Designing a minibinder against a PqqD family protein

The target is a PqqD family protein from Ruminococcus callidus.

Target sequence: MMWNYFSELVPIKKCQKFRRDSEFTIVTNMSNKFLYLNNTAADFFELCNGKNTVDDILCYLLKEYDVDSTILKNDIITIIRDFQWNHILGLSKRTLK

Starting binder sequence: PIRFRHRGYEIVGRQRRLESGRYLLAFTAERDGEETLHLVEYDDKISPAKQIRLMKRVFDFYLDN

Here is the predicted structure of the unmutated complex.
Amino acid sequence: MMWNYFSELVPIKKCQKFRRDSEFTIVTNMSNKFLYLNNTAADFFELCNGKNTVDDILCYLLKEYDVDSTILKNDIITIIRDFQWNHILGLSKRTLK
Amino acid sequence: PIRFRHRGYEIVGRQRRLESGRYLLAFTAERDGEETLHLVEYDDKISPAKQIRLMKRVFDFYLDN
Repeated sequence: MMWNYFSELVPIKKCQKFRRDSEFTIVTNMSNKFLYLNNTAADFFELCNGKNTVDDILCYLLKEYDVDSTILKNDIITIIRDFQWNHILGLSKRTLK
Repeated sequence: PIRFRHRGYEIVGRQRRLESGRYLLAFTAERDGEETLHLVEYDDKISPAKQIRLMKRVFDFYLDN
């Protein structure tokens, strides 16, 4: 399905502001919409630096979470779609390194 | 709906489930006849206590900018 399409793409953050504290991670998009990100989504978002592929991010997160890789892949696909819908993520085939 | 006071504002908020399965916390903050509307979207339903904390955090973020 979708994983092979996404795995080689390079995500980059698109946000006006980003704040993370011990309880909340809050992002505003360029239209000033607020999003509260859960921990997995927040960790993913912080790794969207224009240099990591989606597969690179999967590998990093698998080290942090005791979860099946198929489950995490599906979570990441959902996260990417939500971020694109809310205009806080760009995807490209290019890396900045 | 949840009602409380924060930084001199009367805040009224309600969490609802969207058709996407995500959640929206919509709240108004009113002081001296001035009212603003704030929306925050997230993945999972949260408790009333956490809703209050989230509304405070979002509104503080709004005021401090």

All structures and binding outcomes here are computed predictions, and none has been measured.

1. Glu30→Arg, in the binder's third strand, is predicted to improve binding, and this variant replaces the starting design as the reference. The edit reverses a charge, yet neither side chain keeps a steady contact with the target. Elsewhere, binder Leu54 gains packing against target Ile26. The effect may be indirect, and the contacts do not clearly explain it.

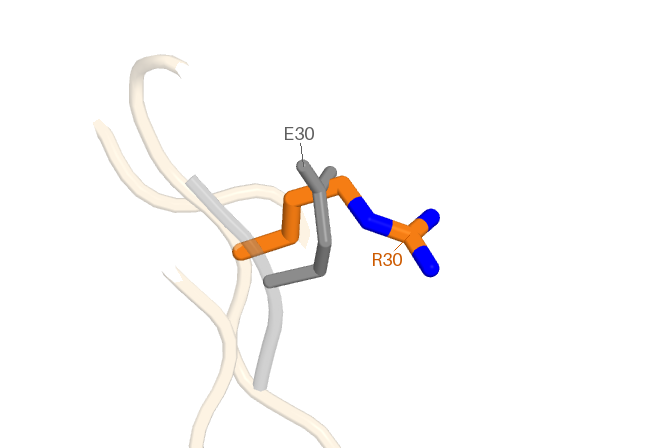
Glu30→Arg, with no target residue near enough to draw; close-ups show the old side chain in gray, the new in orange and any target residues in blue. Dashes in these pictures mark polar contacts in a single prediction; the description keeps to bonds found in a majority of the models.

2. Val40→Ile + Phe61→Leu is predicted to impair binding severely, so the reference stands. Binder Val40, in the fourth strand, lies against target Phe34, Leu35 and Tyr36, while Phe61, in the binder's helix, rests on target Lys17, Arg19, Ile26 and Phe34. Both edits preserve hydrophobic character, yet the variant has no reliable bound arrangement. This pair alone cannot show which change of shape is responsible.

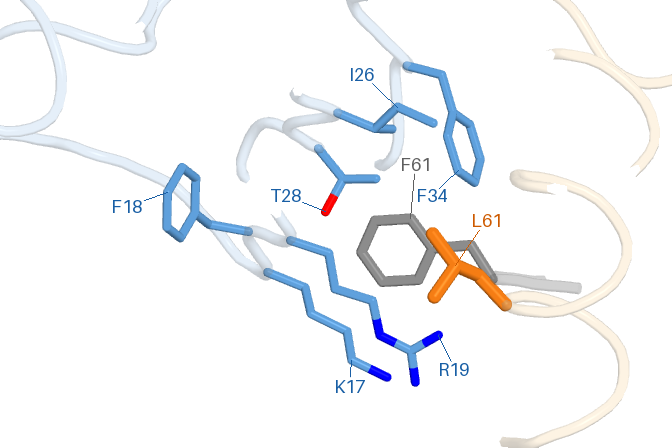
Phe61→Leu, overlaid on the reference pose near target Lys17, Arg19, Ile26 and Phe34.

3. Leu54→Asp greatly impairs predicted binding and is dropped. In the reference, Leu54 projects from the binder's helix onto a hydrophobic patch formed by target Phe24, Ile26 and Tyr36. With aspartate, the binder cannot be placed with confidence. A likely reason is that this short, charged side chain neither fills the leucine's space nor sheds its water readily.

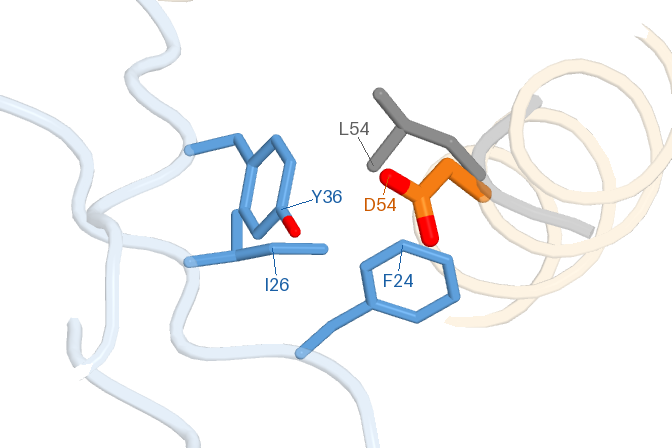
Leu54→Asp, set on the reference pose beside target Phe24, Ile26 and Tyr36.

4. With Glu41→Met + Lys50→Phe + Arg57→Tyr, predicted binding is sharply impaired, and the reference is kept. On the binder's fourth strand, Glu41 forms a salt bridge with target Lys33. In its helix, Lys50 hydrogen-bonds to target Tyr36 and Arg57 pairs with target Asp21. The replacements are all uncharged, and no dependable complex emerges. Losing these polar links is a plausible cause, though their separate costs are unknown.

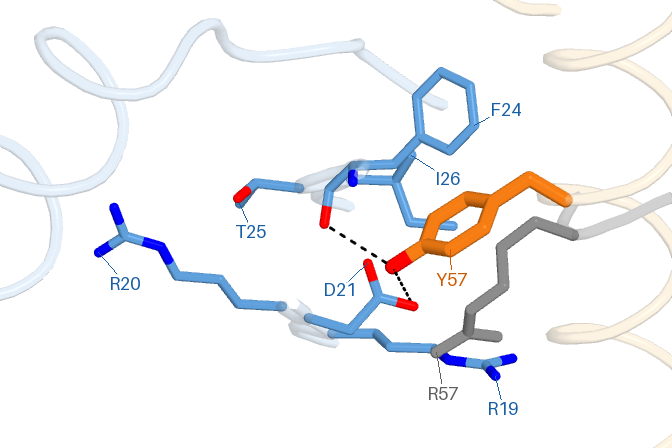
Arg57→Tyr, with target residues including Arg19, Asp21, Phe24 and Ile26.

5. Val40→Phe is expected to impair binding heavily and is not kept. The binder's valine sits against target Phe34, Leu35 and Tyr36, just where the backbone of binder Glu41 hydrogen-bonds to that target strand. With phenylalanine, the binding geometry becomes uncertain. Paired strands leave little freedom to shift, so a larger side chain probably does not fit, which could also apply to isoleucine in variant 2.

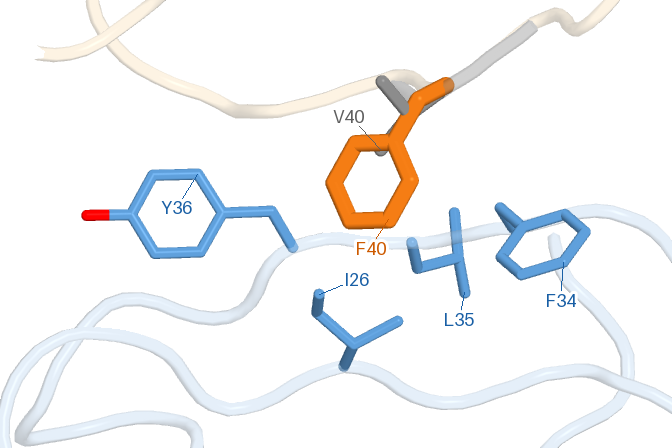
Val40→Phe, superimposed on the reference pose with target Ile26, Phe34, Leu35 and Tyr36.

6. Thr28→Ser leaves predicted binding about the same, and the reference retains threonine. The edit removes a methyl group from the binder's third strand while keeping the hydroxyl. Neither residue engages the target in any lasting way, which fits the neutral result.

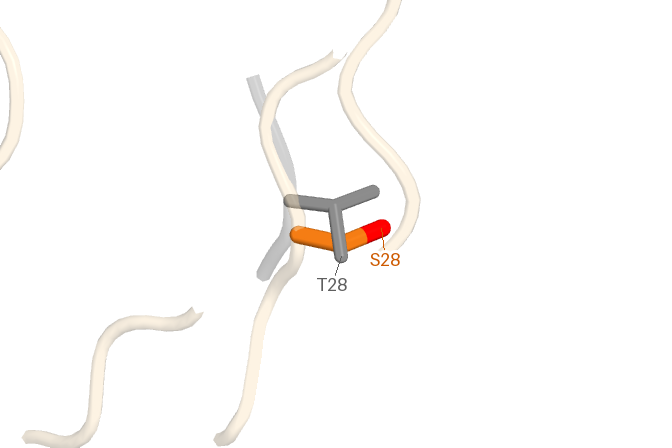
Thr28→Ser, with no target residue close enough to appear.

7. For Leu54→Thr, the prediction is badly impaired binding, so leucine stays. No trustworthy pose remains to replace its packing against target Phe24, Ile26 and Tyr36. Threonine is uncharged, so the charge introduced in variant 3 cannot be the only way to upset this position. It is shorter and more polar than leucine and less suited to a helix, any of which may matter.

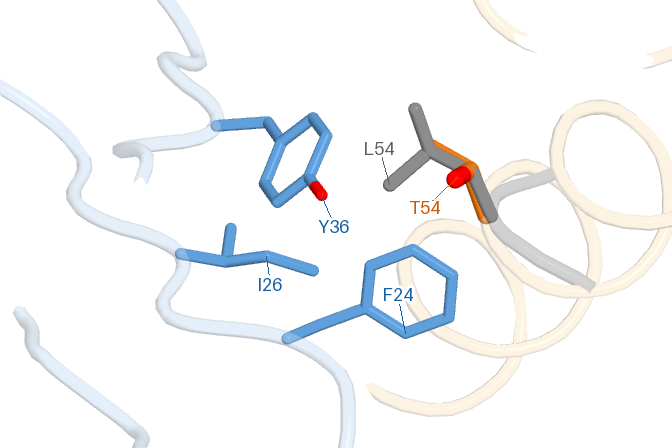
Leu54→Thr, placed on the reference pose next to target Phe24, Ile26 and Tyr36.

8. Asp44→Leu + Leu54→Val + Arg57→Asp strongly impairs modelled binding and is discarded. Binder Asp44, in a loop, only grazes target Asn38, whereas binder Leu54 and Arg57 both cover target Phe24 and Ile26. The variant has no convincing position on the target. Valine may be too short for the patch, and aspartate at 57 may repel target Asp21, the arginine's former partner, but the effects cannot be separated.

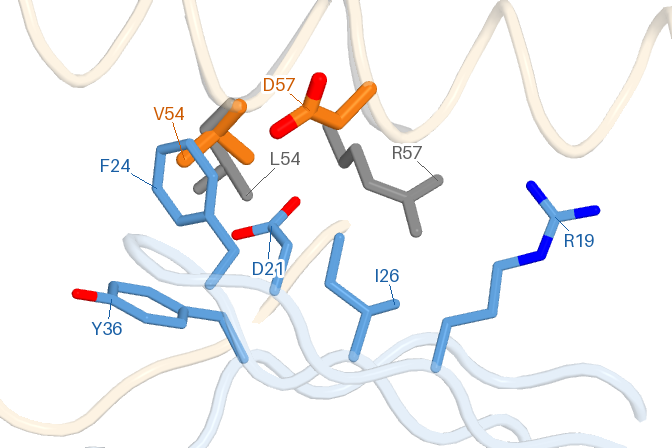
Arg57→Asp and Leu54→Val, overlaid on the reference pose with target Arg19, Asp21, Phe24, Ile26 and Tyr36.

9. Arg53→His + Arg57→Tyr + Val58→Met, all in the binder's helix, is predicted to impair binding greatly, leaving the reference unchanged. Binder Arg53 and Arg57 form salt bridges with target Glu23 and Asp21 respectively, and binder Val58 touches target Phe34. The new contacts cannot be read reliably. Neither histidine nor tyrosine offers arginine's long reach and steady positive charge, which may contribute alongside the longer side chain at 58.

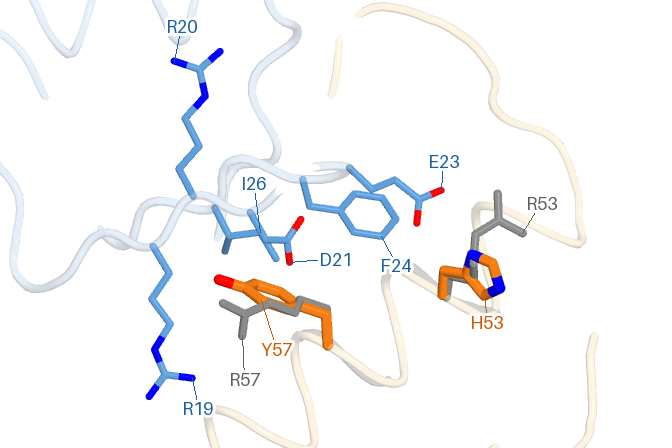
Arg57→Tyr and Arg53→His, set on the reference pose near target Arg19, Asp21, Glu23, Phe24 and Ile26.

10. After Glu41→Val + Phe61→Ile, computed binding is severely impaired, and neither edit is retained. Valine cannot reproduce the salt bridge from binder Glu41 to target Lys33. Isoleucine branches close to the backbone and may fit poorly where binder Phe61 meets target Ile26 and Phe34. The modelled complex is too uncertain to confirm either idea.

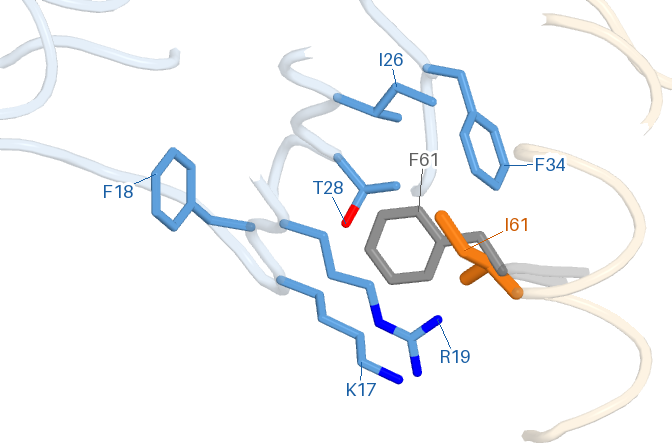
Phe61→Ile, superimposed on the reference pose beside target Lys17, Arg19, Ile26 and Phe34.

11. Asp43→Asn + Arg53→Met + Val58→Pro brings a large predicted impairment and is set aside. Binder Asp43, in a loop, lies near the like charge of target Asp82, so neutralizing it could in principle help. However, methionine gives up the salt bridge to target Glu23, and proline may distort the helix where Val58 meets target Phe34. The binder finds no well-defined placement, and no single edit can be blamed.

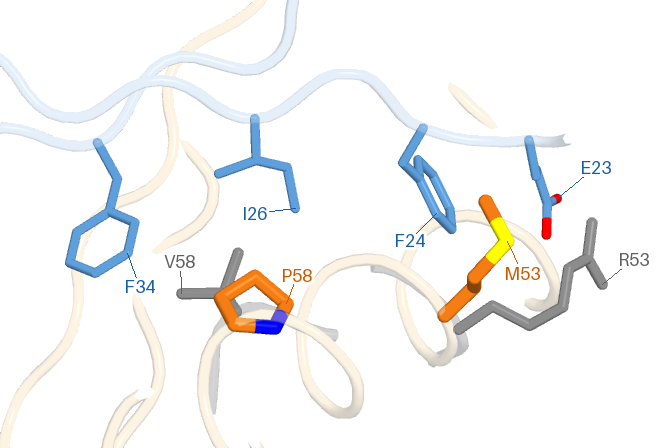
Val58→Pro and Arg53→Met, placed on the reference pose with target Glu23, Phe24, Ile26 and Phe34.

12. Leu54→Phe is predicted to impair binding drastically, and the reference keeps its leucine. An aromatic ring might seem well matched to target Phe24, Ile26 and Tyr36, but it yields no credible bound structure. Taken with aspartate and threonine, this suggests that the site selects for size and shape as well as hydrophobicity.

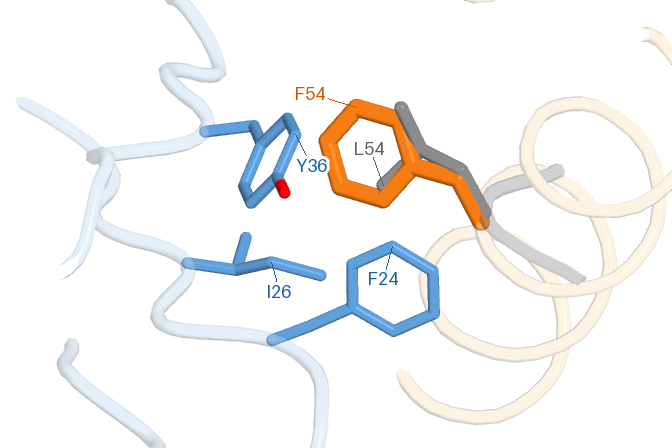
Leu54→Phe, overlaid on the reference pose among target Phe24, Ile26 and Tyr36.

13. With Arg22→Gln + Lys50→Trp, binding is expected to be much impaired, so both edits are dropped. Binder Arg22, in the third strand, makes a salt bridge with target Asp82, while binder Lys50 lies along target Phe24 and hydrogen-bonds to target Tyr36. The variant removes both positive charges, adds a bulky ring, and leaves the pose unresolved. From this pair alone, either edit could be responsible.

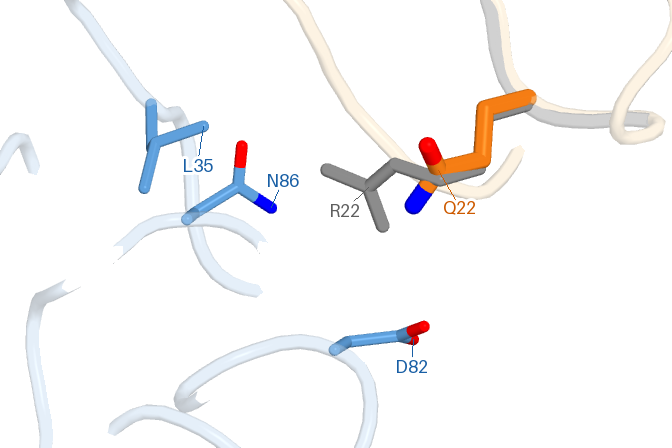
Arg22→Gln, set on the reference pose near target Leu35, Asp82 and Asn86.

14. Arg22→Leu + Leu39→Lys makes essentially no difference to predicted binding and is not adopted. Binder Leu22 merely brushes target Asp82 and Asn86, and position 39, in the fourth strand, skims target Phe34 before and after. Binder Leu54 also loses its contact with target Ile26. The salt bridge to Asp82 thus appears dispensable, which points toward Lys50→Trp in variant 13, although that edit is not isolated.

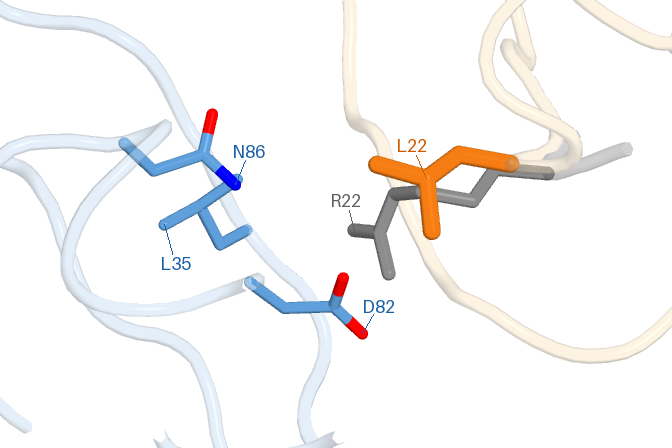
Arg22→Leu, shown with target Leu35, Asp82 and Asn86.

15. Phe61→Leu + Asp64→Glu improves predicted binding, and the variant becomes the reference. Binder Leu61 keeps the packing against target Arg19, Ile26 and Phe34, while a backbone hydrogen bond replaces the packing on target Lys17. In the binder's terminal loop, Asp64 hardly reaches target Lys17 and Arg19, but the longer Glu64 forms a salt bridge with Arg19. That reach may explain the gain, though the edits share the credit. Since leucine is tolerated here, Val40→Ile becomes the likelier cause of the loss in variant 2.

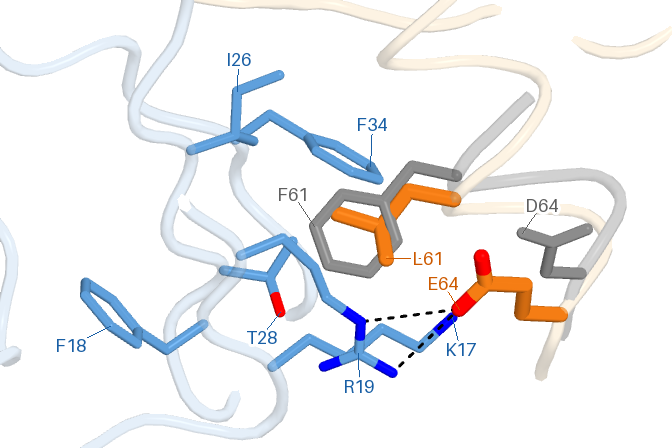
Phe61→Leu and Asp64→Glu, with target residues including Lys17, Arg19, Ile26 and Phe34.

16. Tyr42→Lys + Lys50→Leu + Leu61→Tyr is predicted to impair binding steeply, and the reference holds. The binder adopts a different pose. Position 42, in its fourth strand, no longer rests on target Tyr36, and position 50 loses its hold on target Phe24 and Tyr36. Binder Tyr61 now hydrogen-bonds to target Arg19 and Asp21 and lies against target Asp21, Phe24 and Ile26. These new contacts apparently do not make up for those lost.

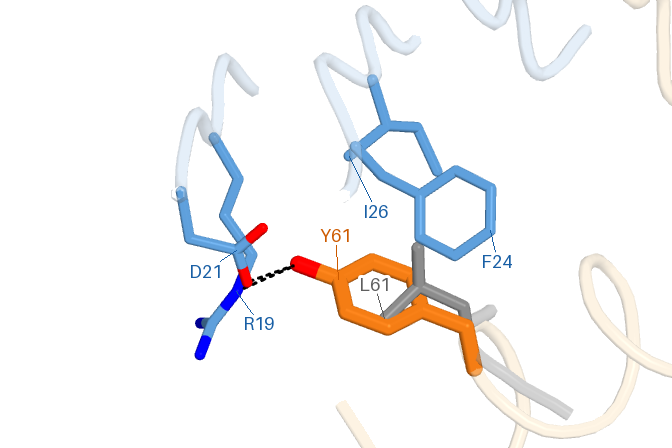
Leu61→Tyr, with the earlier binder overlaid on the variant's pose beside target Arg19, Asp21, Phe24 and Ile26.

17. Leu39→Glu + Asp44→Asn + Asp60→Glu is predicted to improve binding greatly, and all these edits enter the reference. Binder position 39 still only grazes target Phe34, while loop position 44 and helix position 60 have no persistent target contact before or after. Binder Arg57 is no longer close to the like charge of target Arg19, and binder Leu54 loses its packing on target Ile26. Reduced repulsion or a steadier helix might contribute, but the contacts do not account for so large a gain.

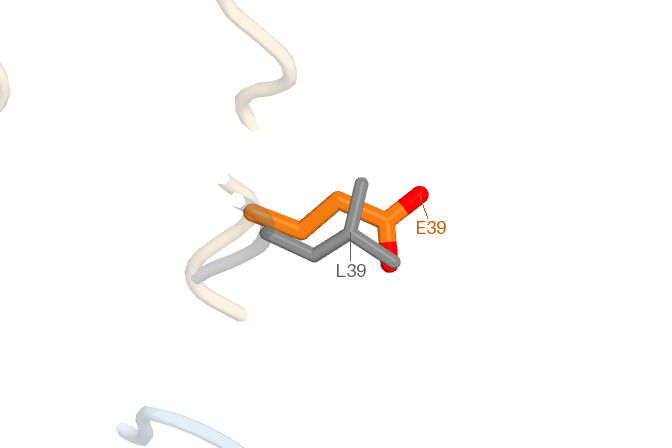
Leu39→Glu, with no target residue within drawing range.

18. Val40→Arg + Arg53→Asn + Arg57→Asp severely impairs predicted binding and is not carried forward. It puts a long, charged side chain where binder Val40 meets target Phe34, Leu35 and Tyr36, and removes the arginines that pair with target Glu23 and Asp21. No reliable complex results. Crowding and mismatched charge are both plausible causes, in unknown proportion.

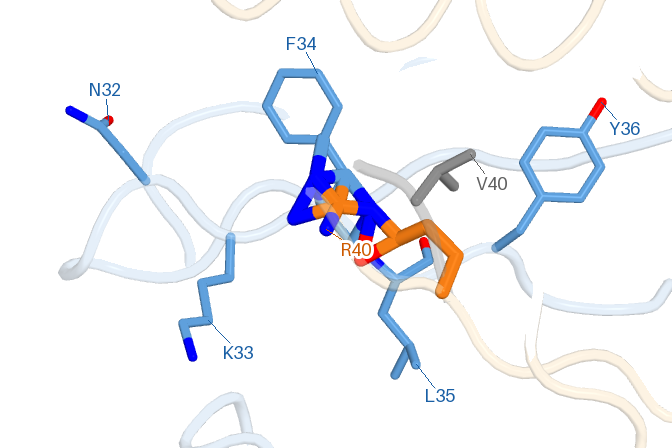
Val40→Arg, shown with target Asn32, Lys33, Phe34, Leu35 and Tyr36.

The best design overall is variant 17, which carries Glu30→Arg + Leu39→Glu + Asp44→Asn + Asp60→Glu + Phe61→Leu + Asp64→Glu. Its interface is modelled with confidence, and it is predicted to bind far better than the starting design.

Final binder sequence: PIRFRHRGYEIVGRQRRLESGRYLLAFTARRDGEETLHEVEYDNKISPAKQIRLMKRVFELYLEN

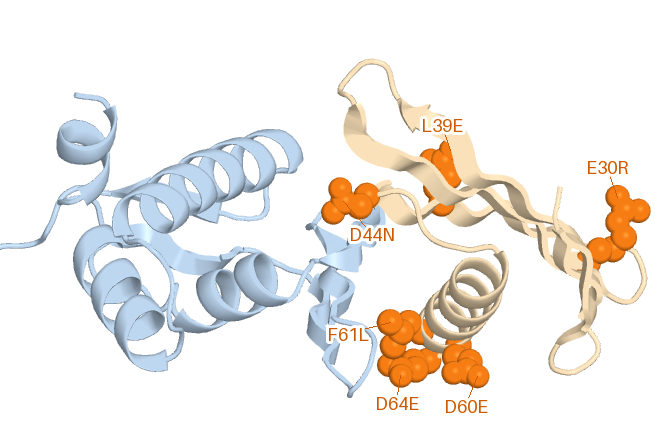
The whole final complex, with the target in pale blue, the binder in pale orange and side chains that differ from the start as orange spheres.

Against this target, the predictions favor a binder strand paired with target Phe34 to Tyr36, beside a helix covering target Phe24, Ile26, Phe34 and Tyr36. The clearest preferences are a compact valine at binder position 40 and leucine at 54, where single edits are very costly. Binder Tyr42, Val58 and Leu61 extend the hydrophobic surface, with phenylalanine also accommodated at 61.

Around this center, the predictions favor long, complementary polar side chains: binder Glu41 for target Lys33, binder Lys50 for target Tyr36, binder Arg53 and Arg57 for target Glu23 and Asp21, and binder Glu64 for target Arg19. That evidence comes from combined edits and is less specific. Binder Arg22 seems replaceable, while positions with little or no target contact can still offer gains. The changes to avoid are extra bulk at 40, a shorter, polar or aromatic residue at 54, proline within the helix, and edits that strip positive charge from the helix face that meets the target's acidic loop.